Design review of a minibinder against SinR

The starting design is a 74-residue helical minibinder that lies against the C-terminal helices of its target, the bacterial HTH-type transcriptional regulator SinR.

Starting design: SELSEEELRIVEEEGREPRRTFRRMKRAGASPEELIRILIRFVDEIERKGFSEEVKEAIKSFLVLFLLMLMASN

Target: MGWDTGVTVATPLGDKIRRLRREQKLSLDALAAAAGMSKSYLWELENNDDANPTMEKLASIAAVLNVTPEFLAHNELADQPEDAFDKAFFRNYKTLKPETKHQLLEILKTLKKTQG

Folding the sequences together gives this model.
Amino acid sequence: MGWDTGVTVATPLGDKIRRLRREQKLSLDALAAAAGMSKSYLWELENNDDANPTMEKLASIAAVLNVTPEFLAHNELADQPEDAFDKAFFRNYKTLKPETKHQLLEILKTLKKTQG
Amino acid sequence: SELSEEELRIVEEEGREPRRTFRRMKRAGASPEELIRILIRFVDEIERKGFSEEVKEAIKSFLVLFLLMLMASN
Repeated sequence: MGWDTGVTVATPLGDKIRRLRREQKLSLDALAAAAGMSKSYLWELENNDDANPTMEKLASIAAVLNVTPEFLAHNELADQPEDAFDKAFFRNYKTLKPETKHQLLEILKTLKKTQG
Repeated sequence: SELSEEELRIVEEEGREPRRTFRRMKRAGASPEELIRILIRFVDEIERKGFSEEVKEAIKSFLVLFLLMLMASN
């Protein structure tokens, strides 16, 4: 039986877009207009883990931000969207019973043995 | 016992780089054995820091749980 995996996660792409946009002093509206997409679509790219833009959409954004599409899409080891998954994970961690935390430490102890 | 808000902030901060590394390695196709080896390295680094034993245990359990959930999230 697997864990419940209904947790939604944000993409690192969104963080790159937001950072570059702010560095160039562009509002969300301004970037969206220049890239030929709606404000709501761009907001989803920056903030929602379900965003999966086409290369065409990436290229449009990259052109406005003066970077290559590869820079927007590229990472050395493929960054994952951290915010939504991590927030849900941290929430779950905070509610763990002490017994469960102890069990996790026992698992760690076993894992260290298999390395040695 | 429950961690203070400051202690929880430390757990989140100390976990940030390991979480990024686990994600990158999993996305690149790292095996469970490779992920476990890196987990052990992060644990050893935590042990050398000047945190209380309670905070060290919290960070370690946090990382174990995160890796287990990440590996199960395919």

Binder helix 3 forms the center of the interface, with Phe62, Val64 and Leu65 on a hydrophobic surface that includes target Phe89, Phe90, Tyr93, Leu104 and Leu108. Helix 2 covers the target from Leu108 to Gln115, while helix 1 meets target Phe90 and an acidic patch around Asp86. All structures and outcomes here are predictions from a structural model, unverified by experiment.

The first mutant, p.Leu65Met, replaces a leucine resting on target Phe89, Leu96 and Leu104. It is predicted to be tolerated, without gain, and is not kept. In a shifted pose, methionine holds those partners and adds Tyr93, while binder Phe66 loses target Phe85.

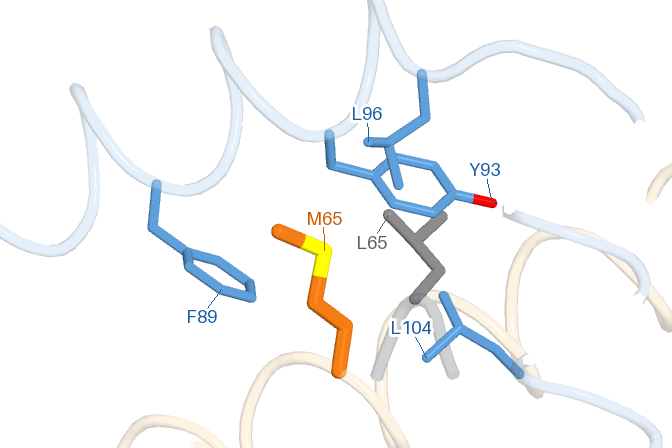
Binder p.Leu65Met beside target Phe89, Tyr93, Leu96 and Leu104, with the old side chain gray, the new one orange and target residues blue. In every panel, a dashed line is a polar contact in that particular model; the text follows the consensus of the predictions, so the two can differ.

Next, p.Ile40Asp and p.Phe62Ile alter residues that contact target Lys112 and Gln115, and target Phe89, Phe90 and Tyr93, respectively. The calculation strongly disfavors the pair and finds no reliable binding arrangement. Either the new charge or the lost ring could be responsible.

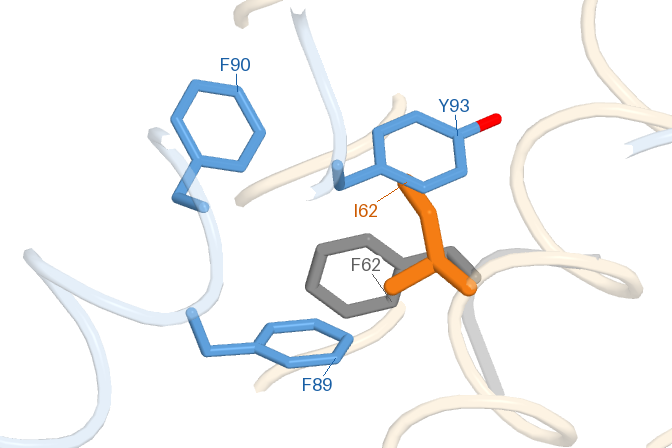
Binder p.Phe62Ile, overlaid on the earlier pose, with target Phe89, Phe90 and Tyr93.

The substitution p.Ile40Val shortens the helix 2 side chain lying against target Lys112 and Gln115. The predicted effect is neutral, so isoleucine stays. Valine retains both contacts, suggesting that the extra carbon contributes little.

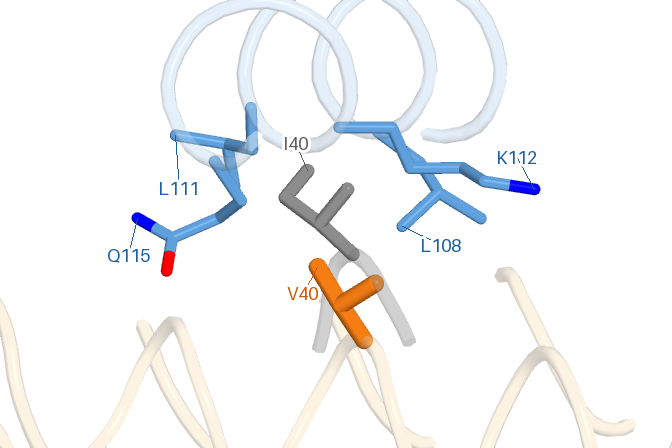
Binder p.Ile40Val with target Leu108, Leu111, Lys112 and Gln115.

In helix 3, p.Ala58Arg enlarges a residue whose backbone hydrogen-bonds to target Tyr93. It is predicted to be very damaging. The model cannot place the binder with confidence, perhaps because so close an approach leaves no room for arginine.

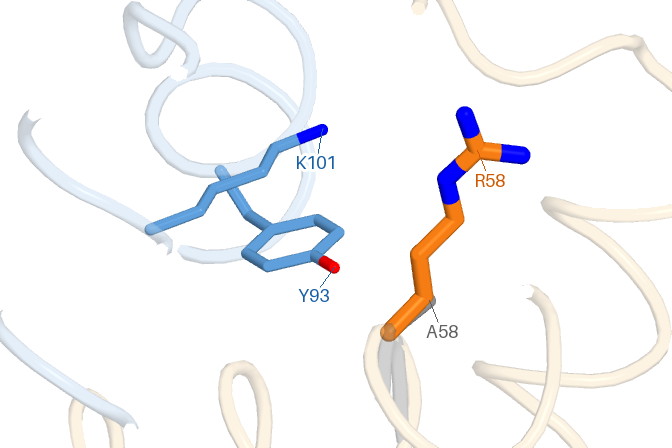
Binder p.Ala58Arg, overlaid on the earlier pose, with target Tyr93 and Lys101.

With p.Phe62Asp, a carboxylate replaces the ring nestled among target Phe89, Phe90 and Tyr93. This mutant is predicted to bind far worse, and its pose is uncertain. Aspartate probably sacrifices aromatic packing while putting a charge where it is poorly solvated.

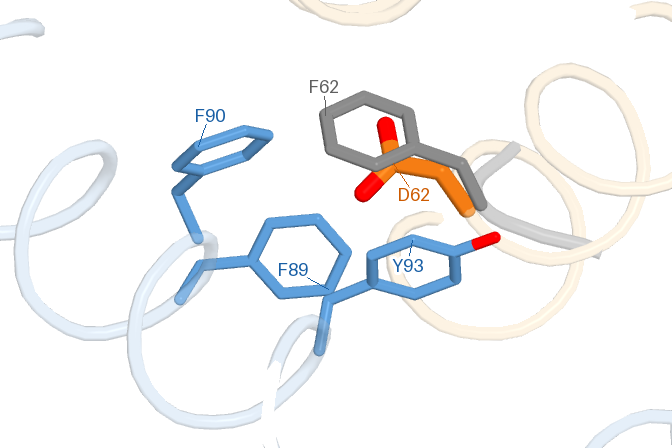
Binder p.Phe62Asp, overlaid on the earlier pose, with target Phe89, Phe90 and Tyr93.

Another mutant combines p.Phe62Asp, at that aromatic cluster, with p.Ala72Trp, where alanine has no steady target partner. The predicted effect is strongly negative, with no dependable pose. The added tryptophan evidently cannot offset the aspartate.

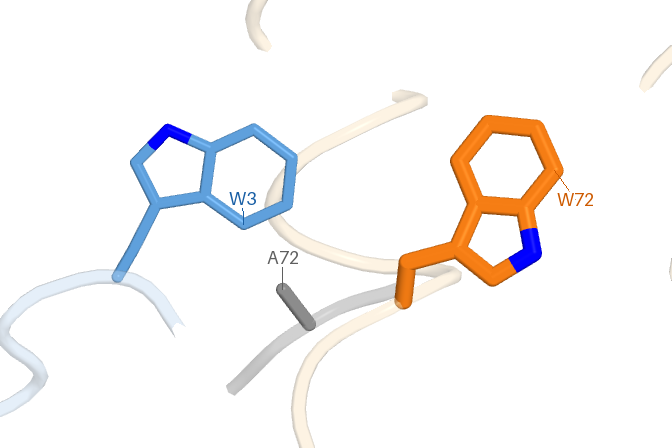
Binder p.Ala72Trp, overlaid on the earlier pose, with target Trp3.

In helix 2, p.Glu33Gln neutralizes a residue that only grazes target Gln115. The calculation favors it, making this the best design so far. Glutamine's contact is just as marginal and does not explain the gain. Elsewhere, binder Arg19 gains target Phe90 and binder Leu70 gains target Phe85, while binder Leu8 leaves target Lys94 and binder Ser61 loses its hydrogen bond to target Tyr93.

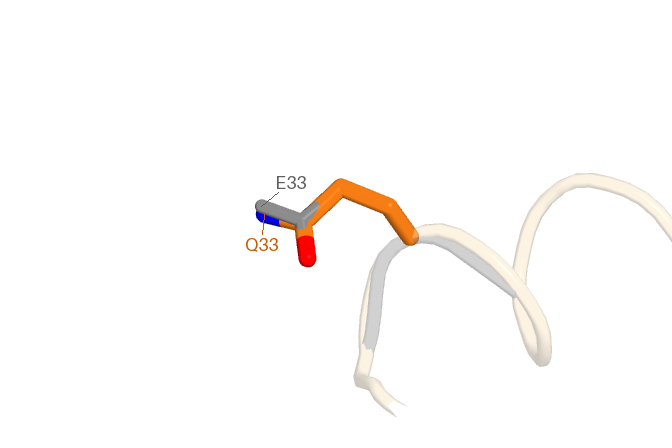
Binder p.Glu33Gln, with the old binder overlaid on the new pose and no target residue near enough to draw.

On that background, p.Val43Leu and p.Leu70Met change residues touching target Leu108 and Phe85, respectively. Together they are predicted to be highly damaging, leaving no trustworthy pose. Both remain hydrophobic, so shape may be the problem, though neither is tested alone.

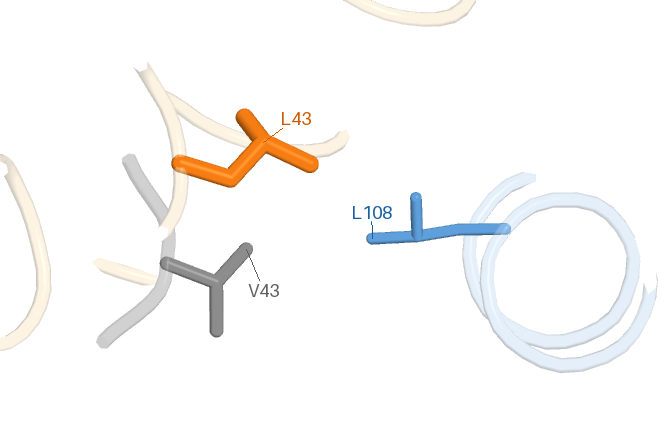
Binder p.Val43Leu with target Leu108.

The mutant p.Asp44Gln puts an amide in place of an acid that forms a salt bridge with target Lys112. It is strongly disfavored by the calculation. The pose moves and glutamine finds no lasting partner. Losing the charge pair may matter in this design, but so may glutamine's greater length.

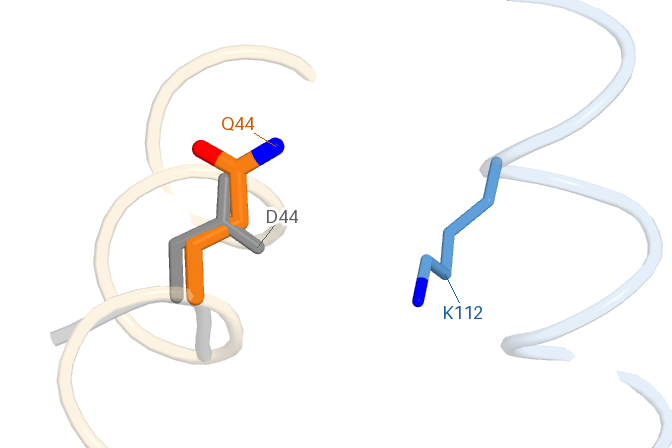
Binder p.Asp44Gln with target Lys112.

Next come p.Arg19Trp, at an arginine that pairs with target Asp86 and leans on Phe90, and p.Val43Met, at the valine against target Leu108. Predicted binding is much worse, and no convincing complex emerges. Either bulky replacement might fit poorly, and their effects cannot be separated.

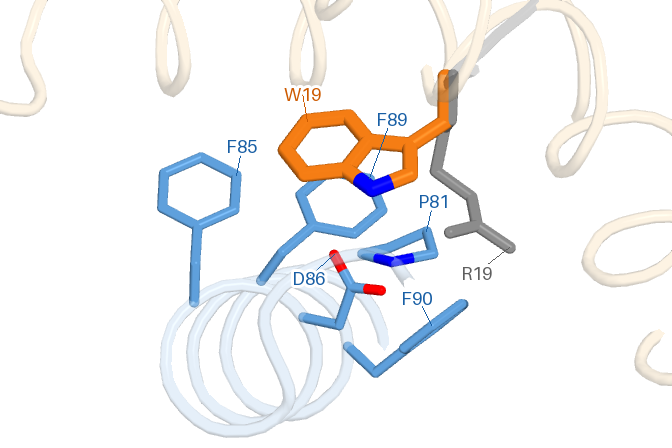
Binder p.Arg19Trp, overlaid on the earlier pose, with target Pro81, Phe85, Asp86, Phe89 and Phe90.

The substitution p.Leu65Val shortens a leucine that now contacts target Phe89, Tyr93, Leu96 and Leu104. The predicted effect is sharply negative, with the binder's placement unresolved. Since methionine is tolerated, this site probably needs more reach than the short, beta-branched valine offers.

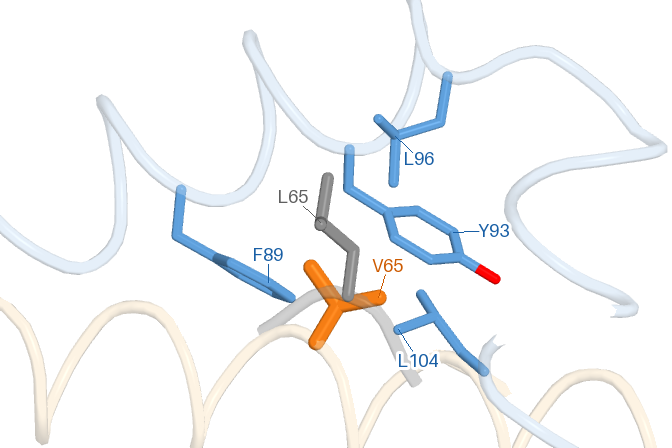
Binder p.Leu65Val with target Phe89, Tyr93, Leu96 and Leu104.

The neighboring substitutions p.Lys60Ile and p.Ser61Thr replace a lysine lying across target Leu105 and Leu108 and a serine against target Leu104 and Leu105. The calculation disfavors the pair. Threonine hydrogen-bonds to target Tyr93 in a shifted pose, but isoleucine only brushes the lysine's partners, and binder Leu39 loses target Leu108. The lost packing may outweigh the new bond.

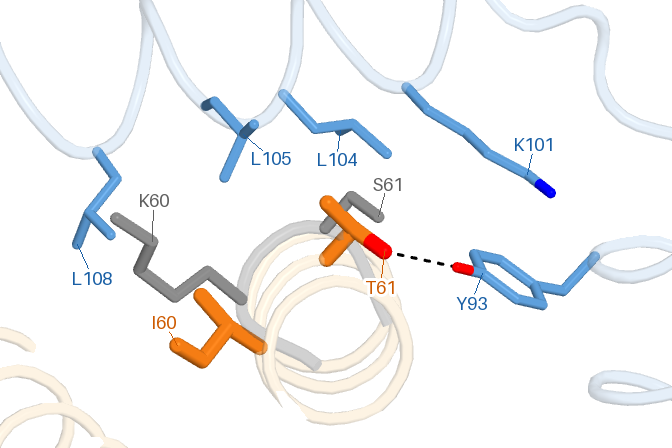
Binder p.Lys60Ile and p.Ser61Thr with target Tyr93, Lys101, Leu104, Leu105 and Leu108.

With p.Arg19Lys, another basic residue replaces the arginine contacting target Asp86 and Phe90. This mutant is predicted to bind far worse and has no reliable pose. Positive charge alone appears insufficient here.

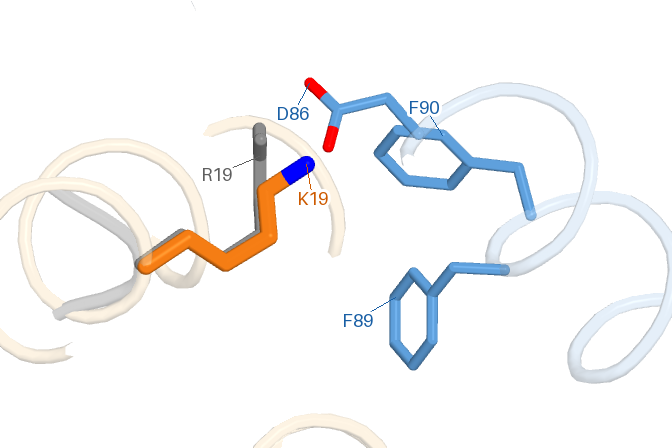
Binder p.Arg19Lys, overlaid on the earlier pose, with target Asp86, Phe89 and Phe90.

At the same position, p.Arg19Met exchanges the salt-bridge partner of target Asp86 for an uncharged, flexible chain. It is predicted to be highly advantageous and joins Gln33 in the best design so far. Methionine rests against target Asp86 and the binder resettles. Its Leu8 and Val11 gain target Phe90, and Leu8 regains target Lys94, while its Phe66 and Leu70 release target Phe85 and Val11 leaves target Tyr93. A slender nonpolar chain may let helix 1 seat better.

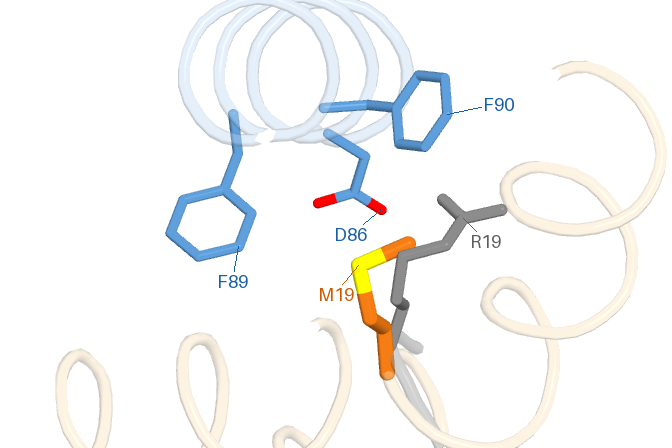
Binder p.Arg19Met with target Asp86, Phe89 and Phe90.

In this new setting, p.Ile40Val again trims the residue against target Lys112 and Gln115. The calculation shows no clear preference, and isoleucine remains. The pose shifts and valine holds only Lys112, suggesting that its contact with Gln115 is dispensable.

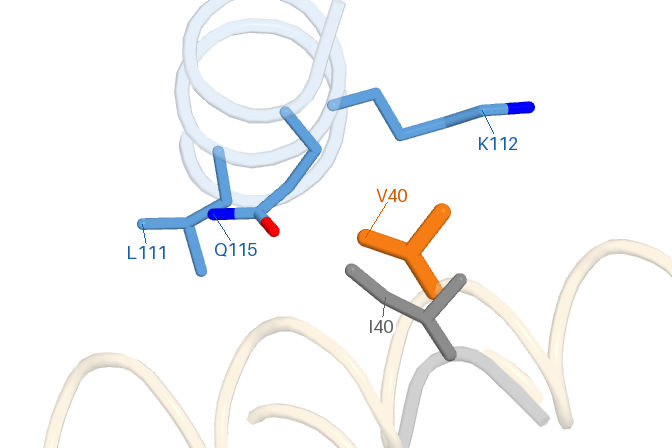
Binder p.Ile40Val with target Leu111, Lys112 and Gln115.

The mutant p.Asp44Ser removes an acid that by now scarcely reaches target Lys112. Its predicted effect is neutral, and it is not carried forward. Serine has no steady partner in the shifted pose. The contrast with glutamine could reflect serine's smaller size or an already weakened charge pair.

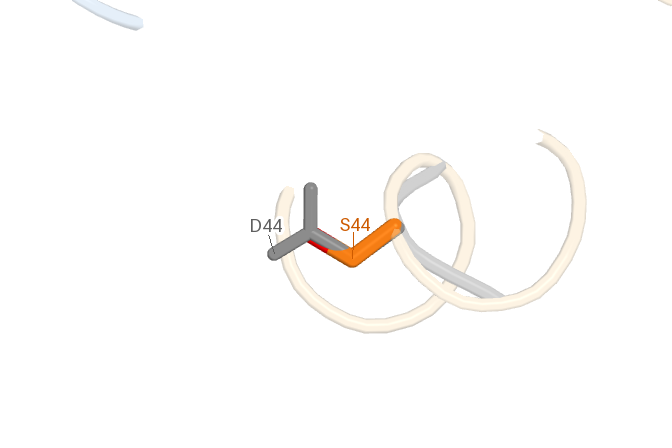
Binder p.Asp44Ser, with the old binder overlaid on the new pose and no target residue near enough to draw.

A charge reversal, p.Arg37Asp, affects a helix 2 residue in glancing contact with target Gln115. Predicted binding is about the same, so arginine stays. Aspartate hydrogen-bonds to Gln115 as the pose adjusts, but a bond at the rim probably offers little over bonding to water.

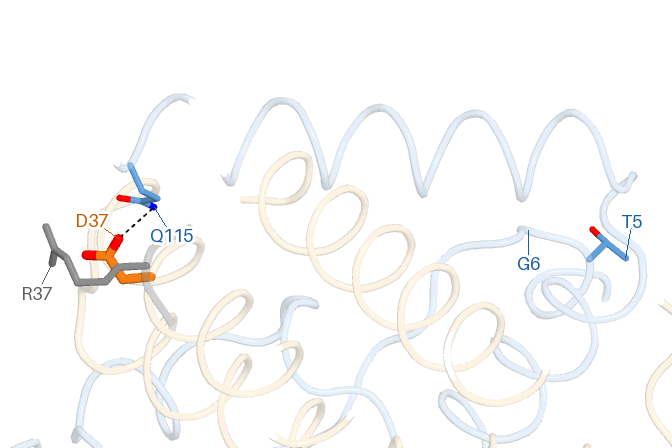
Binder p.Arg37Asp with target Thr5, Gly6 and Gln115.

The pair p.Leu8Trp and p.Phe62Tyr changes a leucine on target Phe90 and Lys94 and the ring among target Phe89, Phe90 and Tyr93. The predicted effect is positive, and both are kept. In a shifted pose, tryptophan adds target Tyr93 to leucine's contacts, while tyrosine preserves those of phenylalanine. Broader aromatic packing is a plausible reason, although neither substitution can be credited alone.

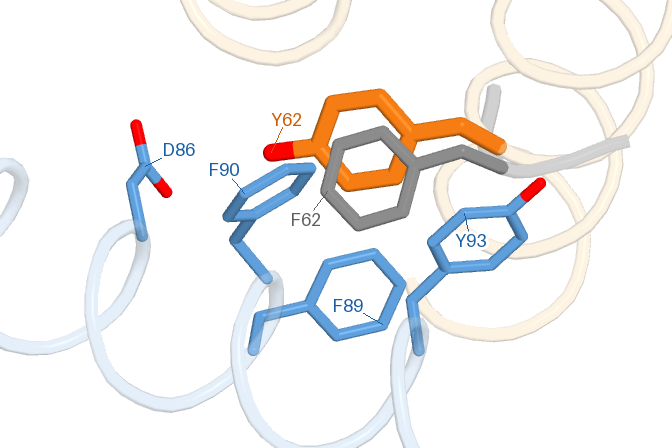
Binder p.Phe62Tyr with target Asp86, Phe89, Phe90 and Tyr93.

The best design overall carries p.Leu8Trp, p.Arg19Met, p.Glu33Gln and p.Phe62Tyr. It has a confidently modelled interface and is predicted to bind far better than the start.

Final design: SELSEEEWRIVEEEGREPMRTFRRMKRAGASPQELIRILIRFVDEIERKGFSEEVKEAIKSYLVLFLLMLMASN

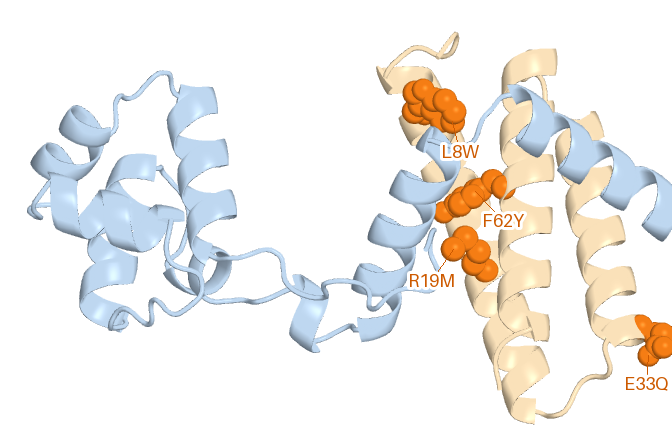
The final complex, with the target pale blue, the binder pale orange and side chains that differ from the start as orange spheres.

Against SinR, the predictions favor well-fitted hydrophobic coverage of target Phe89, Phe90, Tyr93 and the nearby leucines. On the binder, that means an aromatic ring at 62, leucine or methionine at 65, methionine at 19, and Trp8 together with Tyr62. Binder Ala58 is probably best kept small, with Val43, Lys60 and Val64 left covering target Leu108. At the edges, the favored design has neutral Gln33 and pairs binder Arg23, Arg27 and Asp44 with target Asp86, Glu82 and Lys112, respectively. The binder also tolerates aspartate at 37, valine at 40 and, with Met19 present, serine at 44.

The calculation disfavors aspartate at binder position 62, arginine at 58, valine at 65, lysine at 19 and glutamine at 44. Larger residues at 43 are suspect, though seen only in double mutants. Overall, side-chain shape appears to count for more in these predictions than preserving a charge or adding a hydrogen bond.